The target is a PF13711 domain protein from Selenomonas.

Target sequence: MVKSLPTWGELFGYRLFFWSNENDEPVHIHVCKGVPTPNATKIWIPPTGNPIVAHNHSGIPTKDLNRLLKGIAANKESIVYSWYQHFGRL

Starting minibinder sequence: MSDKEIIKEIMKIVKKLSSDEKKEVYRKLMKIMIKLMRKNKEYSKDKEEIDESEKFYEKNVKDMDDETIEDFIEIILDFIFFLEENQ

Folding the sequences together gives this model.
Amino acid sequence: MVKSLPTWGELFGYRLFFWSNENDEPVHIHVCKGVPTPNATKIWIPPTGNPIVAHNHSGIPTKDLNRLLKGIAANKESIVYSWYQHFGRL
Amino acid sequence: MSDKEIIKEIMKIVKKLSSDEKKEVYRKLMKIMIKLMRKNKEYSKDKEEIDESEKFYEKNVKDMDDETIEDFIEIILDFIFFLEENQ
Repeated sequence: MVKSLPTWGELFGYRLFFWSNENDEPVHIHVCKGVPTPNATKIWIPPTGNPIVAHNHSGIPTKDLNRLLKGIAANKESIVYSWYQHFGRL
Repeated sequence: MSDKEIIKEIMKIVKKLSSDEKKEVYRKLMKIMIKLMRKNKEYSKDKEEIDESEKFYEKNVKDMDDETIEDFIEIILDFIFFLEENQ
């Protein structure tokens, strides 16, 4: 039984985390302020490029989101490593 | 010339554009990105998420200052090149 969400860390007061589901999706991370909810913002992380917003259903303000995207890009190797470590592919 | 070098040269031109011209470039590049995602083997598996991404990028342009638009243009260009190579 999964007891906690895999959290990568925090940037600018936002939590960056993965849901516990196994999936066949492109690598991505979720972003929330406070408690994670099903509508947490989703960001794709392409292996060779900058992150791309899949959706912003939680309504993170554009200025904060731009800072988050820059922070995710700066940490992409750590985030991608954590994704694969969580899903057991490393 | 590498894709990264090409994008850097494009961004030199973009930075000289007026705010309205930057927004127009952004809109055109966003539509290209969305079209390519709909053709990509991995992203096209979830058409609703592509629609949500399109809605995000269309909705937010009017609230962006020039620096933010420039950042998004560069990100979109990088993704376009990735999608073209992995189509």

Every structure and binding outcome here comes from computation, and none has been measured.

## Glu49Leu/Glu52Asp

We begin with Glu49Leu/Glu52Asp in the binder's third helix, a pair predicted to be severely damaging. In the starting design, Glu49 forms a salt bridge with the target's Lys42 and lies against its Trp44, while Glu52 hydrogen-bonds to its His57. Leucine cannot make a salt bridge, and aspartate has a shorter reach. Either could matter, but the mutant has no reliable bound structure to inspect.

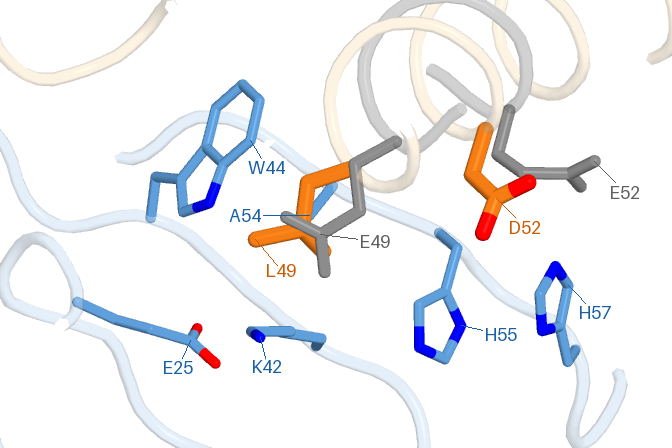
Glu49Leu/Glu52Asp near the target's Lys42, Trp44 and His57, with old side chains in gray, new ones in orange and target residues in blue. In every panel, a dashed line is a polar contact in that particular model; only those that persist from model to model count as bonds in the text.

## Thr68Ile

Thr68Ile, in the fourth helix, is predicted to boost binding greatly. Threonine only grazes the target's Thr62 and Asn66, whereas isoleucine rests against both and reaches Lys63 too. Even polar residues have carbon surfaces, and the larger, nonpolar side chain probably covers them better. This mutant becomes the running best.

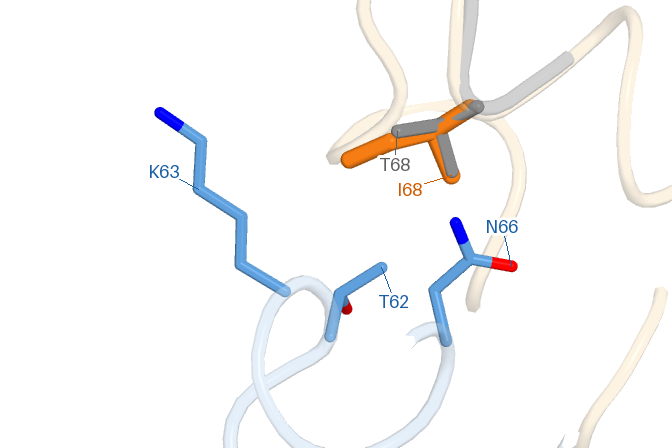
Thr68Ile beside the target's Thr62, Lys63 and Asn66.

## Glu42Asp

Glu42Asp, in the loop between the binder's second and third helices, is far inferior by the score. Glutamate brushes the target's Asp24 and Pro26, and aspartate brushes only Pro26. Elsewhere, the binder's Asp78 shifts its hydrogen bond from the backbone of the target's Asn50 to the side chain. Such small changes do not explain so large a drop.

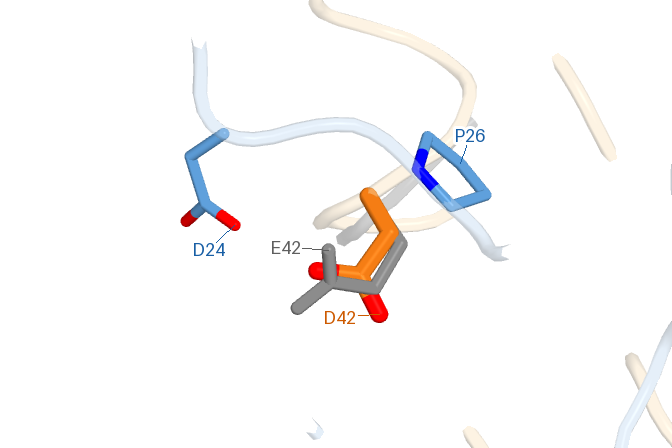
Glu42Asp with the target's Asp24 and Pro26.

## Lys45Leu/Phe79Met

Combining Lys45Leu in the loop with Phe79Met in the fourth helix is predicted to diminish binding sharply. Leucine gives up the charge that pairs Lys45 with the target's Asp24. Flexible methionine replaces a flat ring that sits against the target's Pro46 and Ile52. With no dependable placement for the mutant, we cannot say which loss weighs more.

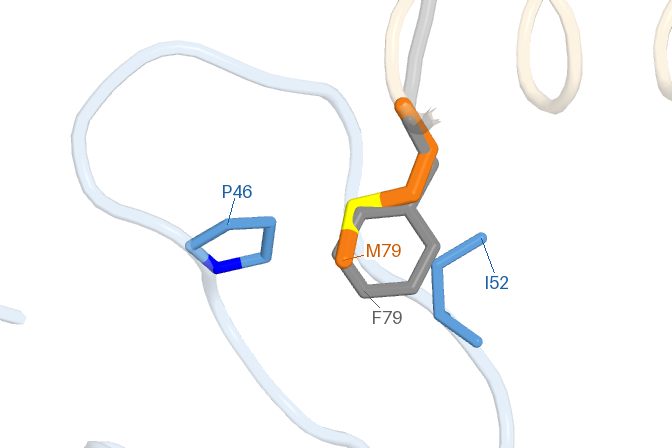
Phe79Met near the target's Pro46 and Ile52, with the mutant laid onto the earlier design's pose.

## Tyr57Leu/Asp71Trp

The next mutant, Tyr57Leu/Asp71Trp, is much inferior to the running best by the score. Tyr57, in the third helix, touches the target's Ile52 and Val53 and hydrogen-bonds to the Val53 backbone, while leucine keeps no steady contact. In the fourth helix, tryptophan leans on the target's Leu69 and Lys70, but loses aspartate's hydrogen bond to Asn66 and salt bridge to Lys70. The added bulk apparently cannot make up for the combined losses.

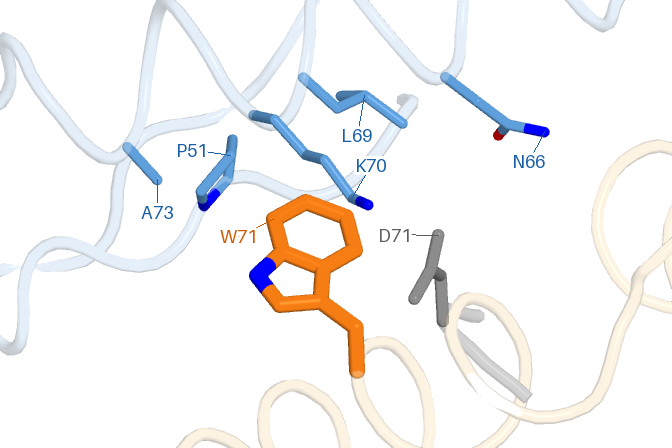
Asp71Trp among the target's Asn66, Leu69 and Lys70.

## Glu49Asp

On its own, Glu49Asp is predicted to be highly damaging. Aspartate keeps the salt bridge to the target's Lys42 and the contact with Trp44, and it remains near the like-charged Glu25. What it loses is glutamate's contact with the target's Ala54. Charge alone is evidently not enough, and the longer side chain may span this site more comfortably.

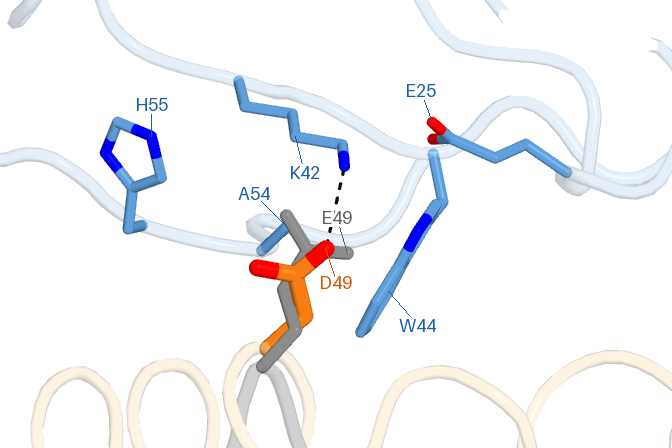
Glu49Asp with the target's Glu25, Lys42, Trp44 and Ala54.

## Tyr43Trp/Glu52Asn

For Tyr43Trp/Glu52Asn, the prediction is greatly diminished binding. In the binder's loop, tryptophan lies against the target's Pro26 and Trp44, just as tyrosine does. Asparagine at 52, however, loses the hydrogen bond to the target's His57 and only skims that region. This is the more visible loss, although the larger ring could also be a poorer fit.

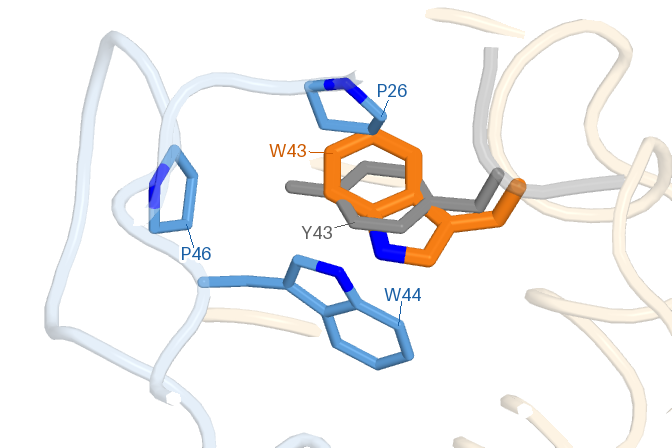
Tyr43Trp beside the target's Pro26, Trp44 and Pro46.

## Glu24Lys/Glu52Asp

By the score, Glu24Lys/Glu52Asp is inferior. Position 24, in the binder's second helix, has no stable contact with the target before or after. Aspartate at 52 still hydrogen-bonds to the target's His57 but no longer lies against it. The shorter side chain may be responsible, though an indirect effect of the charge reversal at 24 remains possible.

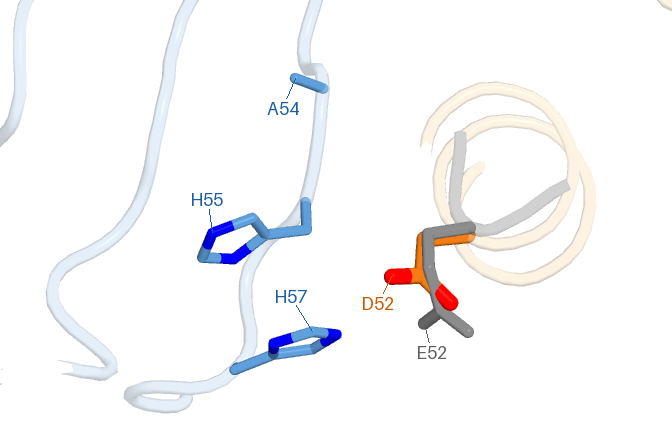
Glu52Asp near the target's Ala54, His55 and His57.

## Phe82Met

Phe82Met, toward the end of the fourth helix, is predicted to diminish binding substantially. Phenylalanine covers the target's Pro46 and Pro47. Methionine keeps Pro46 but trades Pro47 for Thr48. Aromatic faces stack well against proline rings, so a flexible chain is probably a poor substitute here, even though it is hydrophobic.

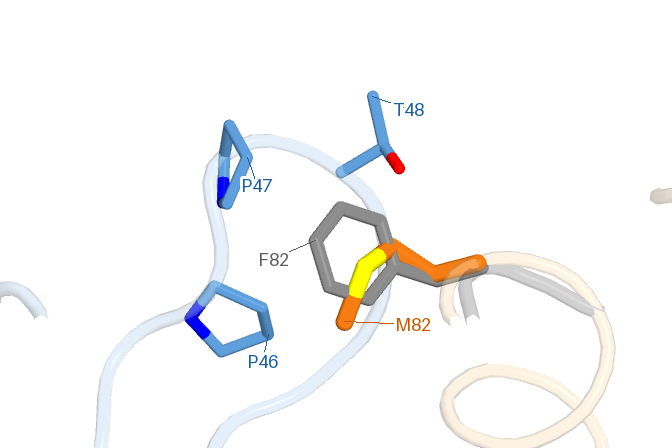
Phe82Met against the target's Pro46, Pro47 and Thr48.

## Ser53Gly/Ile75Asn

Together, Ser53Gly and Ile75Asn are predicted to be very damaging. Ser53, in the third helix, touches the target's Trp44 and Ala54 and hydrogen-bonds to the backbone at Val53 and Ala54. Ile75, in the fourth, rests on the target's Asn50 and Leu69. Glycine removes a side chain and tends to loosen helices, while asparagine makes a nonpolar contact polar. Both are plausible causes, but the mutant's position on the target is too uncertain to tell.

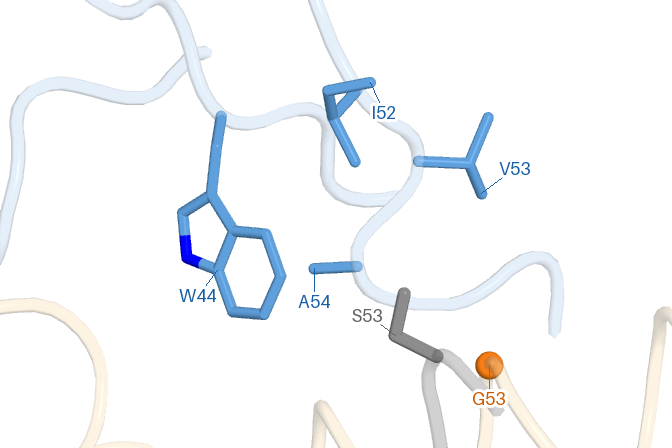
Ser53Gly near the target's Trp44, Val53 and Ala54, with the mutant superimposed on the earlier design's pose.

## Ser53Thr/Asp71Asn

Now consider Ser53Thr/Asp71Asn, which is predicted to be advantageous. Threonine stays against the target's Ala54 and hydrogen-bonds to its backbone, though serine's links to Trp44 and Val53 disappear. Asparagine keeps the hydrogen bond to the target's Asn66 and still touches Lys70, without the salt bridge, so that charge pair seems dispensable.

Elsewhere, the binder's Lys45 and Asp78 gain hydrogen bonds to the target's Asp24 backbone and Asn50, while its Met37 and Glu49 draw away from Trp44. We cannot credit either mutation alone, and both pass into the new running best.

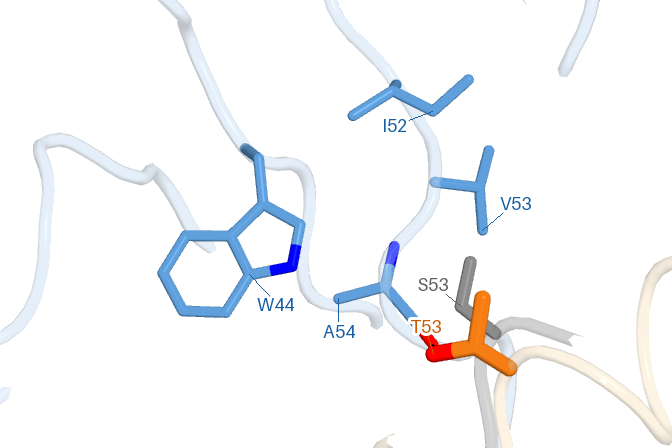
Ser53Thr with the target's Trp44, Val53 and Ala54.

## Tyr26His/Asp78Glu

The mutant Tyr26His/Asp78Glu is superior by the score. Neither residue at 26, in the second helix, holds a contact with the target. Asp78, in the fourth helix, touches the target's Gly49 and hydrogen-bonds to Asn50. The longer glutamate retains these interactions, settles against Asn50 and also bonds to its backbone. That closer fit is a plausible explanation, although it is not tested separately. The running best now takes on both mutations.

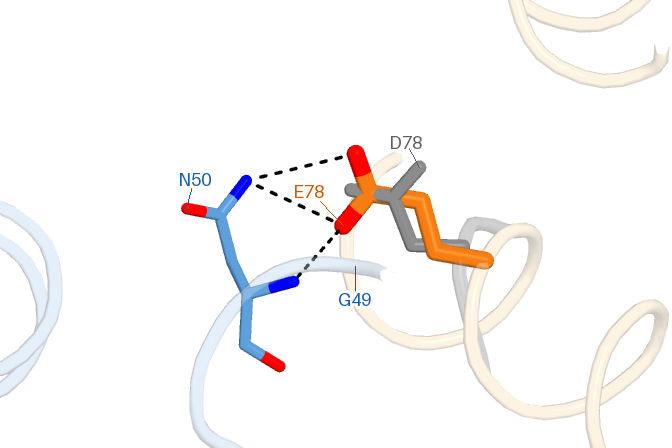
Asp78Glu beside the target's Gly49 and Asn50.

## Tyr43Trp/Ile68Gln

With Tyr43Trp/Ile68Gln, binding is predicted to diminish steeply, and no trustworthy complex emerges. Glutamine puts a polar, flexible side chain where isoleucine covers the target's Thr62 and Asn66, which may undo the earlier gain. Tryptophan again enlarges the ring facing the target's Pro26 and Trp44, and again its own effect cannot be separated out.

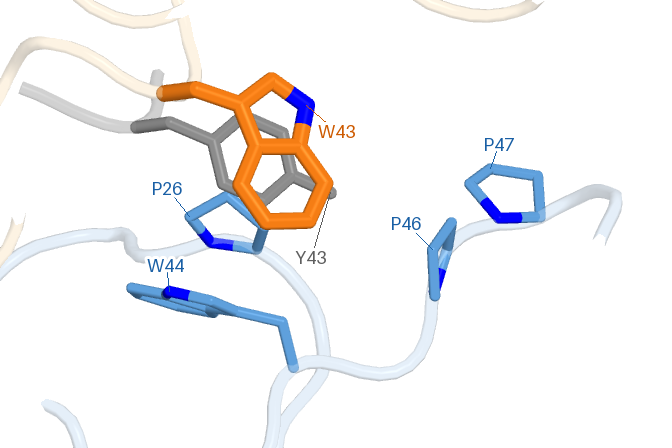
Tyr43Trp near the target's Pro26, Trp44, Pro46 and Pro47.

## Phe82Trp

Phe82Trp is predicted to be strongly damaging. Tryptophan touches the target's Pro47 and Thr48 but leaves Pro46. Farther away, the binder's Asn60 loses its hydrogen bond to the target's Thr62, among other rearrangements. Methionine and tryptophan each give up a different proline, which suggests that phenylalanine has the size and shape to cover both.

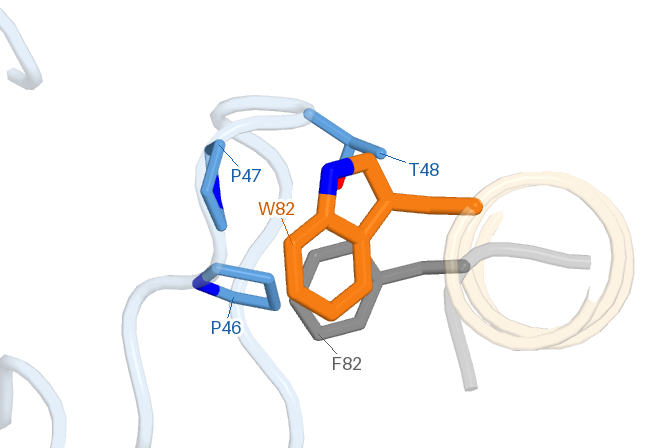
Phe82Trp against the target's Pro46, Pro47 and Thr48.

## Glu52Gly/Phe79Leu

The score puts Glu52Gly/Phe79Leu down as far inferior. Glycine removes the side chain lying against the target's His57 and may weaken the third helix. Leucine offers the target's Pro46 and Ile52 less surface than phenylalanine does. The mutant cannot be placed with confidence, so these explanations rest on the old contacts alone.

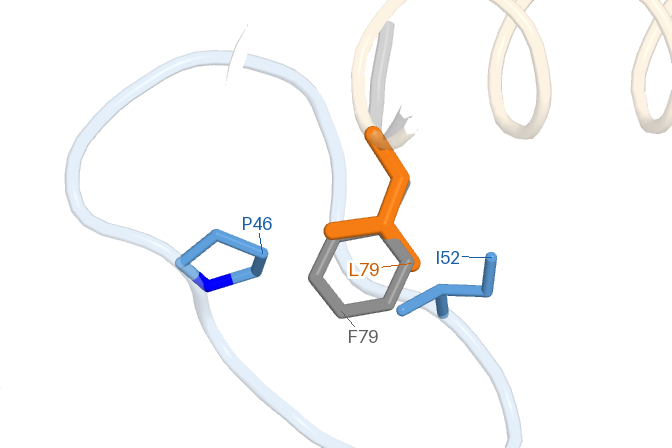
Phe79Leu near the target's Pro46 and Ile52, with the mutant overlaid on the earlier design's pose.

## Tyr43Val/Ile68Asn

Tyr43Val/Ile68Asn is predicted to diminish binding drastically. Valine is probably too short to replace tyrosine's ring against the target's Pro26 and Trp44. Asparagine, like glutamine and the original threonine, is more polar than isoleucine and may cover the target's Thr62 and Asn66 less well. No credible bound arrangement is available to check either idea.

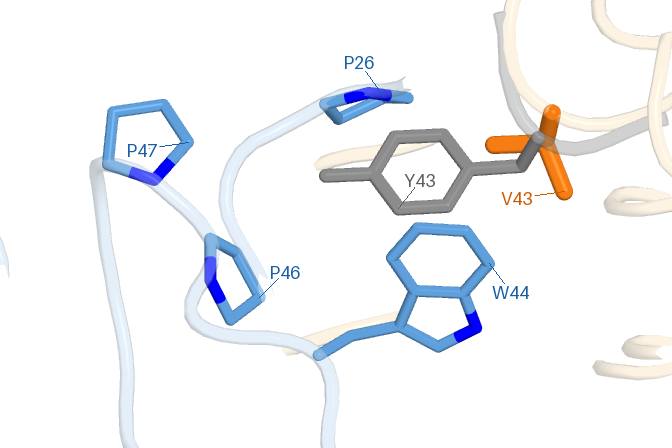
Tyr43Val near the target's Pro26 and Trp44, with the mutant placed on the earlier design's pose.

## Glu78Ser/Phe79Val

Changing two neighbors, Glu78Ser/Phe79Val, is predicted to be severely damaging. Serine likely lacks the reach for glutamate's hydrogen bonds to the target's Asn50, and valine removes the ring against its Pro46 and Ile52. The binding geometry becomes uncertain, as it does in the other mutants that replace Phe79, though each of them carries a second mutation.

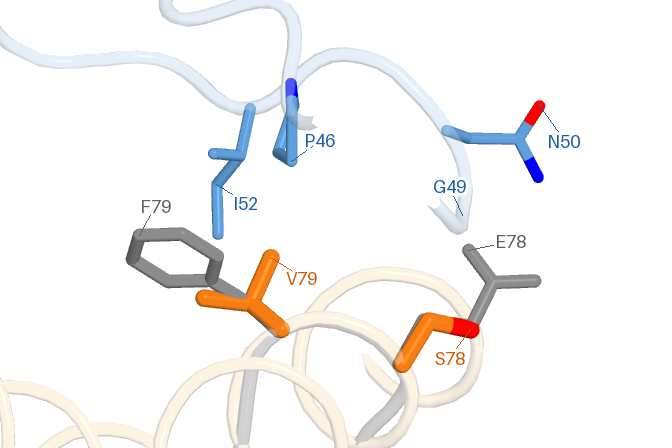
Glu78Ser/Phe79Val by the target's Pro46, Gly49, Asn50 and Ile52, with the mutant laid over the earlier design's pose.

## Glu42Leu/Asp46Glu

Back in the binder's loop, Glu42Leu/Asp46Glu is inferior by the score. Leucine preserves the contact with the target's Pro26. Asp46 scarcely reaches the target's Glu25, whereas glutamate presses against both Glu25 and Trp44, bringing negative charges close together. The binder's Lys45 also loses its hold on the target's Asp24. Repulsion and a shifted loop may outweigh the added contact.

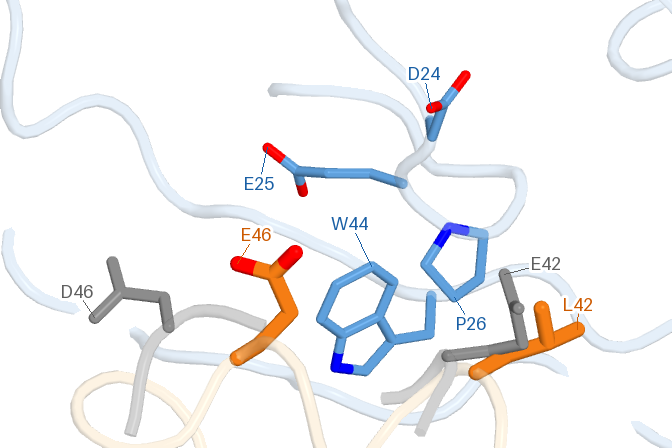
Glu42Leu/Asp46Glu among the target's Asp24, Glu25, Pro26 and Trp44.

## Met37Gln

Met37Gln, in the second helix, is predicted to be highly damaging. Methionine makes only a glancing contact with the target's Trp44 in the running best, yet the mutant has no convincing bound structure. That contact hardly explains the result. Methionine may instead support the binder's own fold in a way that polar glutamine cannot.

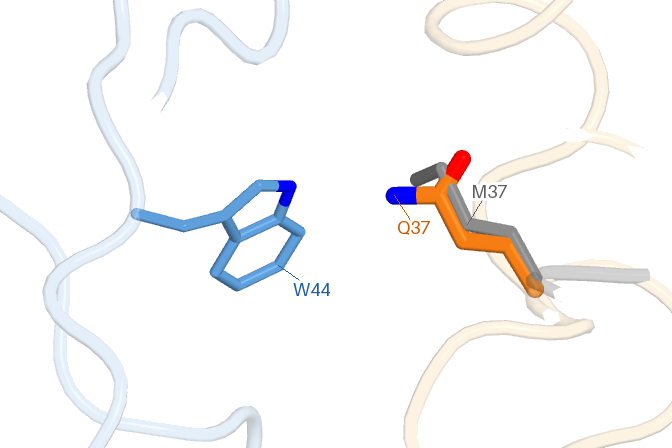
Met37Gln near the target's Trp44, with the mutant aligned onto the earlier design's pose.

## The overall best and what the target wants

The overall best carries Tyr26His/Ser53Thr/Thr68Ile/Asp71Asn/Asp78Glu. It is far superior to the starting design by the score, and its interface is predicted with confidence.

Final sequence: MSDKEIIKEIMKIVKKLSSDEKKEVHRKLMKIMIKLMRKNKEYSKDKEEIDETEKFYEKNVKDMDDEIIENFIEIILEFIFFLEENQ

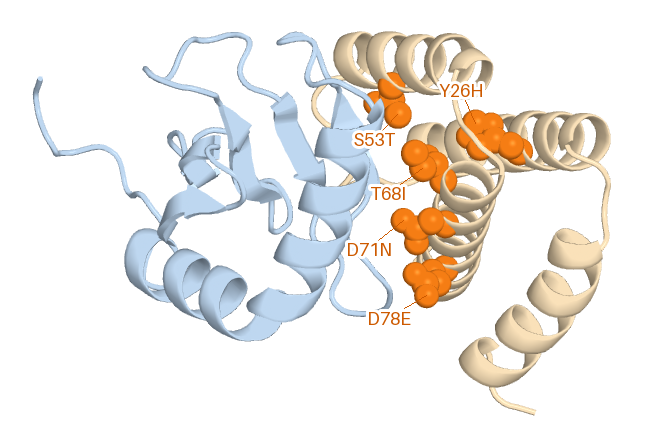
The whole final complex, with the target in pale blue, the binder in pale orange and side chains that differ from the start as orange spheres.

The predictions favor nonpolar side chains of well-matched shape. The clearest cases are the binder's Ile68 against the target's Thr62 and Asn66, and its Phe82 across Pro46 and Pro47. Paired mutations also support keeping Phe79 against the target's Pro46 and Ile52, Tyr43 against Pro26 and Trp44, and Ile75 against Asn50 and Ile52. The binder's Phe56 and Phe72 meet the target's Leu65 and Leu69, respectively, but are never varied.

Among polar contacts, the predictions favor reach. The binder's Glu49 pairs with the target's Lys42, and aspartate there fares much worse. On less direct evidence, Glu52 suits the target's His57 and Glu78 its Asn50. The binder's Thr53 and Tyr57 supply hydrogen bonds to the target's backbone at Ala54 and Val53, and a neutral Asn71 appears sufficient for its Asn66.

The predictions argue against shortening the interface glutamates, putting polar residues at binder position 68, swapping Phe82 for a flexible or bulkier residue, and probably pushing more negative charge toward the target's Glu25. They also favor keeping the binder's Met37 and Glu42, whose light contacts give little warning of how costly a substitution can be.